Our target is Protein C10 from Xenopus tropicalis. The site we are looking at is mostly helical, a surface of hydrophobic side chains mixed with charged ones, together with a loop rich in leucine and proline.

Here is the target: MSSLQRSAPASQNVSLPLEQVKEALGEVLNALQSPTGSARLEEARENSGNDLGKVLQLLLPAAVQIQQEVLQNYGFSPDGEGVLRFARLVKSYESQDPEIAAMSSKLKSFFLPPLPLPPHAGLSAPSS

And here is our starting binder, an antibody Fv: VH: QVQLVQSGAEVKKPGASVKVSCKASGYTFIYYPINWMRQAPGQGLEWMGWIYPLILDTKYADKFQGRVTFTLDTSISTAYMELSRLRSDDTAVYYCARHYYSDNIYRLYWGQGTLVTVSS VL: DVVMTQSPLSLPVTLGQPASISCRSSQSFSDSGGYAVLHWYLQKPGQSPQLLIYKISNRFSGVPDRFSGSGSGTDFTLKISRVEAEDVGVYYCMQDNFQTITFGQGTKLEIK

Binder residues carry H: for the heavy chain or L: for the light chain, and residues without a prefix belong to the target. Numbering runs sequentially along each chain. All structures and binding outcomes are computational predictions for each variant, and none has been measured.

At the outset, CDR-H2 lies against Leu84, Phe111 and Leu112, and CDR-H3 meets the helix around Leu56. The light chain reaches Asp51, Leu52 and Pro113. We build each design on the best so far, the incumbent.

## Design 1

Carrying H:aspartate 57 to glutamate, the modelled complex appears about as stable as the incumbent. The aspartate, in CDR-H2, rests against Lys108, and the longer glutamate adds a salt bridge to it. But the binder shifts, trading contacts elsewhere, and a surface salt bridge often earns little in competition with water. We keep the aspartate.

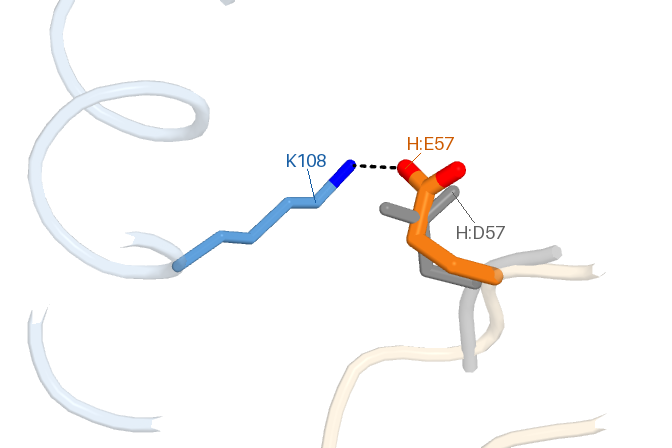
H:aspartate 57 to glutamate beside Lys108, with the old side chain gray, the new one orange and the target blue. These views use one predicted model apiece and draw its polar contacts as dashes; some don't hold up in repeat predictions, and the text doesn't count them.

## Design 2

With H:tryptophan 50 to isoleucine, the binder is predicted to rank alongside the incumbent. This CDR-H2 tryptophan leans on Leu112, while isoleucine finds no lasting partner. As the binder resettles, H:Tyr52 leaves Phe111 and meets Pro113, and H:Pro33 reaches Leu56. The ring's contact seems replaceable, but nothing is gained overall, so tryptophan stays.

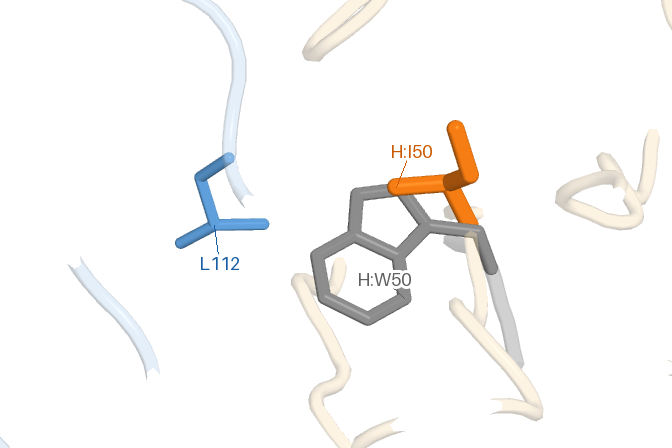
H:tryptophan 50 to isoleucine, with target Leu112.

## Design 3

Basically, H:asparagine 104 to glycine pushes predicted binding sharply upward. The asparagine, in CDR-H3, only grazes Asp51 and Lys54, and glycine makes no steady contact. So we look further along the loop, where H:Tyr106 now settles against Leu52, Gly53 and Leu56. Glycine removes bulk and permits unusual backbone angles, which plausibly lets the loop fit this helix better. This is our new incumbent.

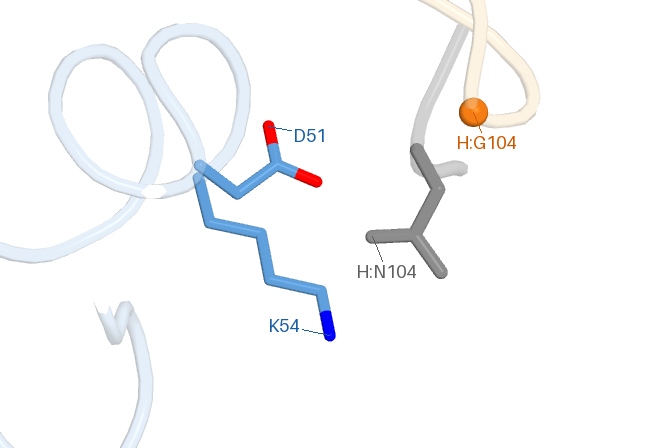
H:asparagine 104 to glycine, with target Asp51 and Lys54.

## Design 4

Carrying H:leucine 56 to phenylalanine and H:aspartate 57 to tyrosine, the modelled complex appears far less stable than the incumbent. The CDR-H2 leucine nestles among Leu84, Ala87 and Arg88, with its backbone hydrogen-bonded to Lys91. Phenylalanine retains only Leu84 and Arg88. The new tyrosine meets Lys108 and Leu112, but H:Tyr52 loses its hold on Phe111 and Leu112. Adjacent rings may be too bulky here, though we cannot separate their effects. We keep neither.

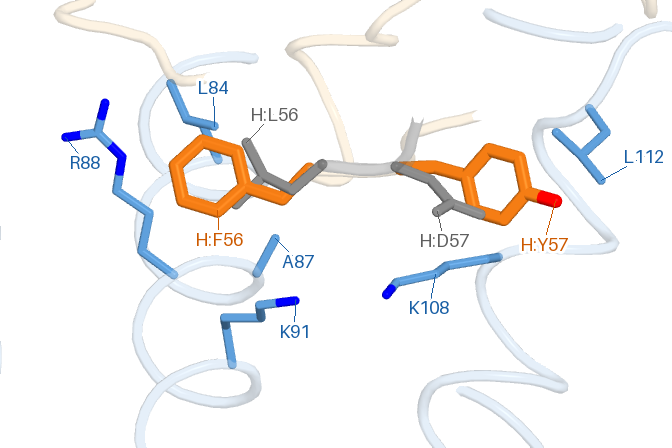
H:leucine 56 to phenylalanine and H:aspartate 57 to tyrosine, with target Leu84, Ala87, Arg88, Lys91, Lys108 and Leu112.

## Design 5

With L:glutamine 99 to arginine, the binder is expected to rank about level with the incumbent. The glutamine, in CDR-L3, hydrogen-bonds to the backbone of Pro113. Arginine gives that up and lies against Leu115 instead. It looks like an even exchange of a polar contact for packing, and the incumbent stands.

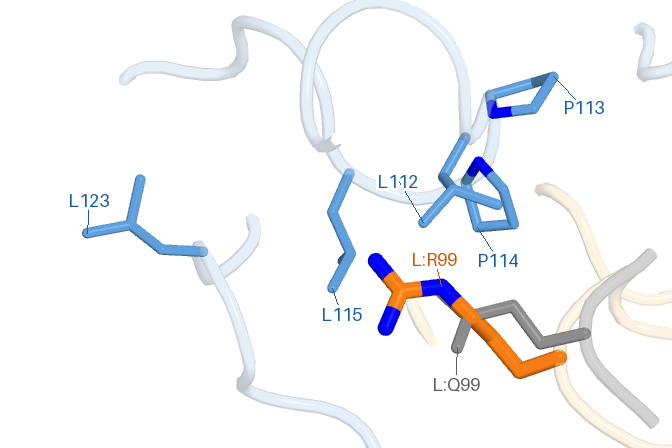
L:glutamine 99 to arginine, with target Leu112, Pro113, Pro114 and Leu115.

## Design 6

Together, H:tyrosine 52 to asparagine, H:tyrosine 106 to aspartate and L:glutamine 99 to tryptophan move predicted binding basically nowhere. Asparagine loses the hydrogen bond to Phe111 and only brushes Leu112. Aspartate exchanges the ring's packing for hydrogen bonds to the backbone of Leu52 and Gly53, but brings its negative charge close to Asp51. Tryptophan drops the Pro113 bond and spreads across Leu112, Leu115 and Leu117. Gains and losses may cancel, and we carry none forward.

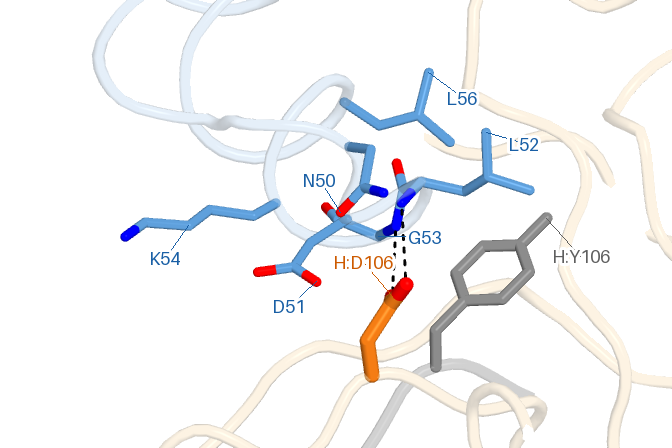
H:tyrosine 106 to aspartate, with target Asp51, Leu52, Gly53 and Leu56.

## Design 7

Carrying H:tyrosine 106 to proline, L:phenylalanine 98 to aspartate and L:glutamine 99 to leucine, the complex is predicted to be far less stable than the incumbent. The binder cannot be placed reliably, so we can reason only from the old contacts. Both rings covered Leu52 and Leu56, the phenylalanine also met Pro113, and the glutamine bonded to that proline's backbone. Putting a charge against this hydrophobic patch could be costly, as could constraining CDR-H3 with proline. We discard the set.

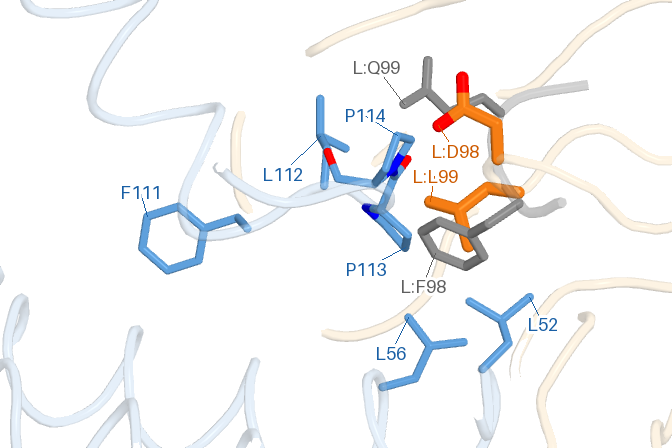
L:phenylalanine 98 to aspartate and L:glutamine 99 to leucine, with target Leu52, Leu56, Leu112 and Pro113.

## Design 8

With H:tyrosine 31 to glutamate, L:aspartate 31 to glutamate and L:threonine 100 to proline, the binder is predicted to rank far below the incumbent. Again, its position is too uncertain to read. Of the original residues, only the CDR-H1 tyrosine has a steady partner, Val64. Glutamate may suit that nonpolar neighbor poorly, or proline may distort CDR-L3. We cannot tell which matters, and the incumbent stays.

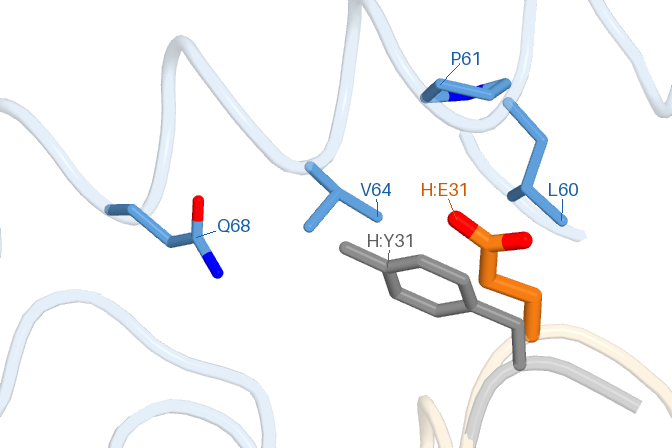
H:tyrosine 31 to glutamate, with target Leu60, Pro61, Val64 and Gln68.

## Design 9

Basically, L:serine 32 to leucine leaves predicted binding where it is. This CDR-L1 serine has no regular contact with the target, and leucine just skims Pro116 and Leu117. The binder shifts and L:Asn97 picks up Pro116, but these peripheral contacts apparently add little. We stay with the incumbent.

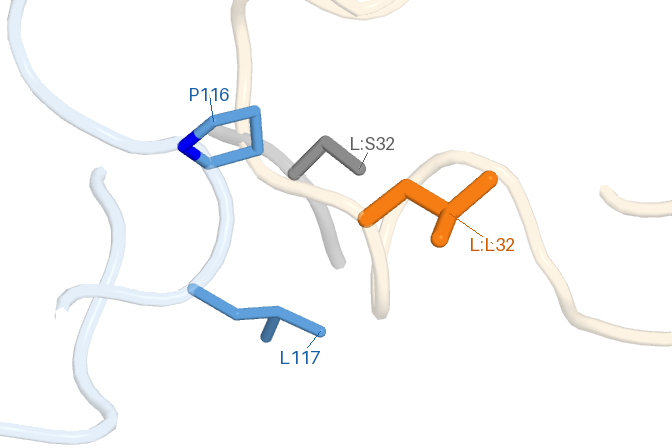
L:serine 32 to leucine near Pro116 and Leu117, with the old binder laid onto the new pose.

## Design 10

Carrying H:arginine 107 to leucine, L:serine 32 to leucine and L:glutamine 99 to tyrosine, the modelled complex appears more stable than the incumbent. Tyrosine preserves the hydrogen bond to the Pro113 backbone while laying its ring against Leu112, Pro113 and Leu115. That chemistry suits a loop of nonpolar side chains with accessible backbone. L:Leu32 now rests on Pro116, while H:107 has no steady contact before or after.

CDR-H3 also rearranges. H:Tyr106 leaves Leu52, and the backbones of H:Ser102 and H:Gly104 hydrogen-bond to Lys54 and Asp51, respectively. No mutation can claim the credit alone, and all three enter the new incumbent.

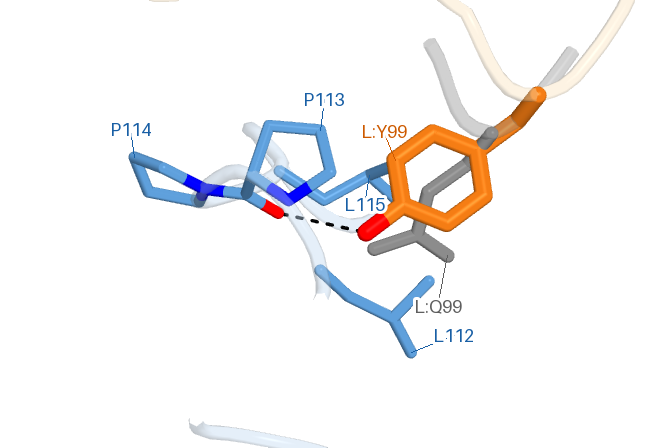
L:glutamine 99 to tyrosine, with target Leu112, Pro113, Pro114 and Leu115.

## Design 11

With H:tyrosine 101 to leucine, the binder is expected to rank far below the incumbent. This CDR-H3 ring sits on Leu56, whereas leucine scarcely reaches Gly53, Leu56 or Gln57. The backbone hydrogen bonds from H:Ser102 and H:Gly104 disappear too. That suggests the tyrosine props the whole loop in place, a job for which hydrophobicity alone is not enough. We keep it.

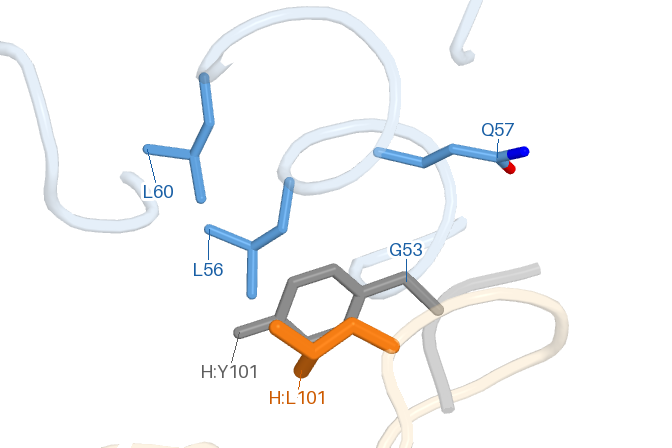
H:tyrosine 101 to leucine, with target Gly53, Leu56, Gln57 and Leu60.

## Design 12

Basically, H:tyrosine 31 to glutamate with L:tyrosine 99 to arginine pushes predicted binding downward. Glutamate abandons Val64 and merely brushes Met1. Arginine keeps Leu112, Leu115 and the backbone hydrogen bond, but no longer packs against Pro113. Both designs with glutamate at H:31 fare poorly, which hints that charge is unwelcome there, although neither isolates it. The incumbent holds.

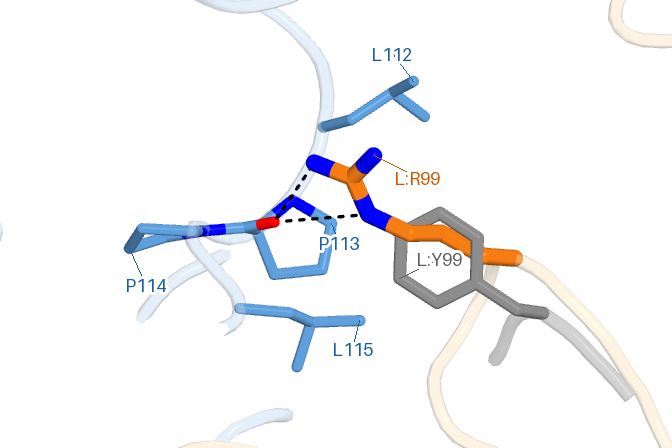
L:tyrosine 99 to arginine, with target Leu112, Pro113, Pro114 and Leu115.

## Design 13

Carrying H:tyrosine 31 to methionine and L:valine 37 to isoleucine, the modelled complex appears more stable than the incumbent. Where tyrosine touches only Val64, methionine stretches across Leu60, Pro61 and Val64. A flexible, nonpolar chain probably follows this helix face better than a rigid ring. In CDR-L1, neither valine nor isoleucine steadily engages the target here, but an indirect contribution remains possible. We carry both mutations forward.

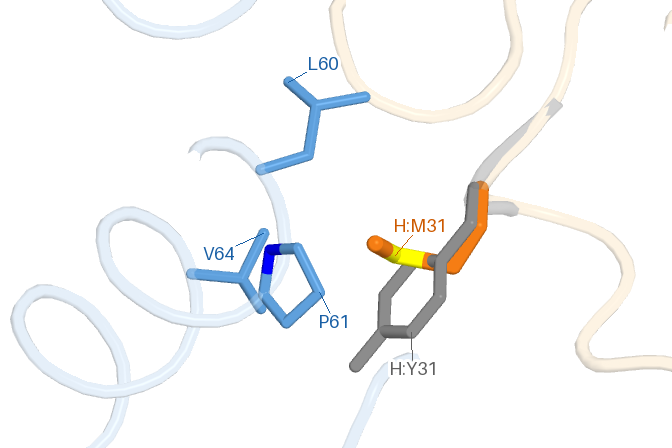
H:tyrosine 31 to methionine, with target Leu60, Pro61 and Val64.

## Design 14

With H:tyrosine 52 to phenylalanine and L:aspartate 31 to glutamate, the binder is predicted to rank alongside the incumbent. Removing the hydroxyl removes the hydrogen bond to the Phe111 backbone, yet the ring stays on Leu112. The light-chain mutation gives up only a glancing contact with Leu117. The bond seems dispensable, perhaps offset by new packing such as H:Leu54 on Leu60. We adopt neither mutation.

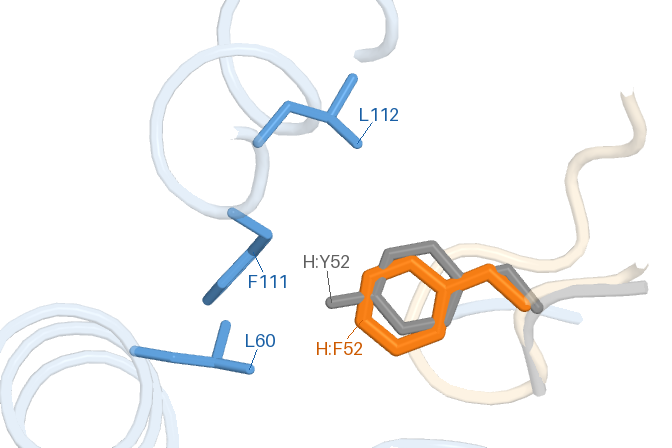
H:tyrosine 52 to phenylalanine, with target Leu60, Phe111 and Leu112.

## Design 15

Together, H:aspartate 103 to glycine and H:isoleucine 105 to phenylalanine push predicted binding basically nowhere. In CDR-H3, glycine replaces a likely repulsion from Asp51 with a backbone hydrogen bond, and phenylalanine takes over isoleucine's contact with Leu52. But the binder moves, losing its hydrogen bonds to Lys54 and Lys91, which may cancel any benefit. The incumbent remains.

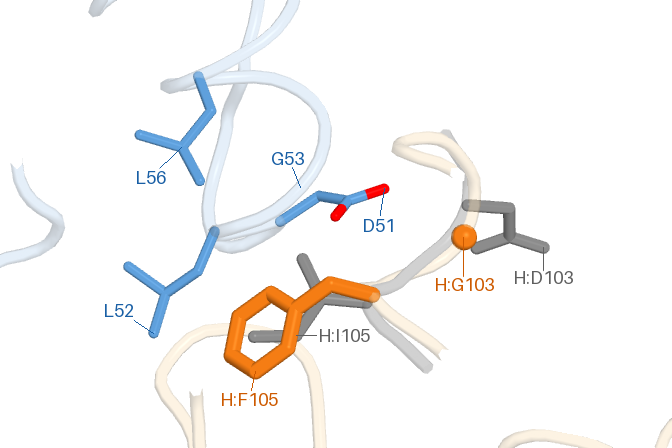
H:isoleucine 105 to phenylalanine and H:aspartate 103 to glycine, with target Asp51, Leu52, Gly53 and Leu56.

## What the predictions favor

Our best overall is design 13, predicted to bind far better than the start, with a confidently modelled interface. It carries H:Met31, H:Gly104, H:Leu107, L:Leu32, L:Ile37 and L:Tyr99.

Here is its sequence: VH: QVQLVQSGAEVKKPGASVKVSCKASGYTFIMYPINWMRQAPGQGLEWMGWIYPLILDTKYADKFQGRVTFTLDTSISTAYMELSRLRSDDTAVYYCARHYYSDGIYLLYWGQGTLVTVSS VL: DVVMTQSPLSLPVTLGQPASISCRSSQSFSDLGGYAILHWYLQKPGQSPQLLIYKISNRFSGVPDRFSGSGSGTDFTLKISRVEAEDVGVYYCMQDNFYTITFGQGTKLEIK

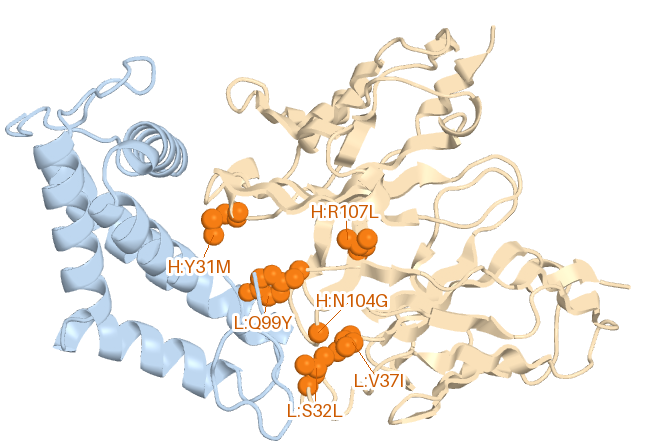
The whole final complex, with the target pale blue, the binder pale orange and side chains that differ from the start as orange spheres.

So what does this target want? The clearest lessons come from single mutations in CDR-H3. The predictions favor tyrosine at H:101 against Leu56, and glycine at H:104, where the loop passes Asp51.

The combined mutations suggest a flexible hydrophobic chain at H:31 for Leu60, Pro61 and Val64, and leucine at H:56 for Leu84, Ala87 and Arg88. They also point to aromatic rings at L:98 and L:99 for the loop around Pro113, with tyrosine at L:99 offering both packing and a hydrogen bond. H:Leu54 and H:Ile55 cover Phe111, and L:Lys55 pairs with Asp51, although no design tests those positions.

The predictions argue against shrinking H:101 to leucine and, less certainly, against acidic residues at H:31 or L:98 and paired rings at H:56 and H:57. An added salt bridge or a relieved repulsion brings no clear gain in these designs. What the predictions favor is close nonpolar packing, from loops able to settle against the target.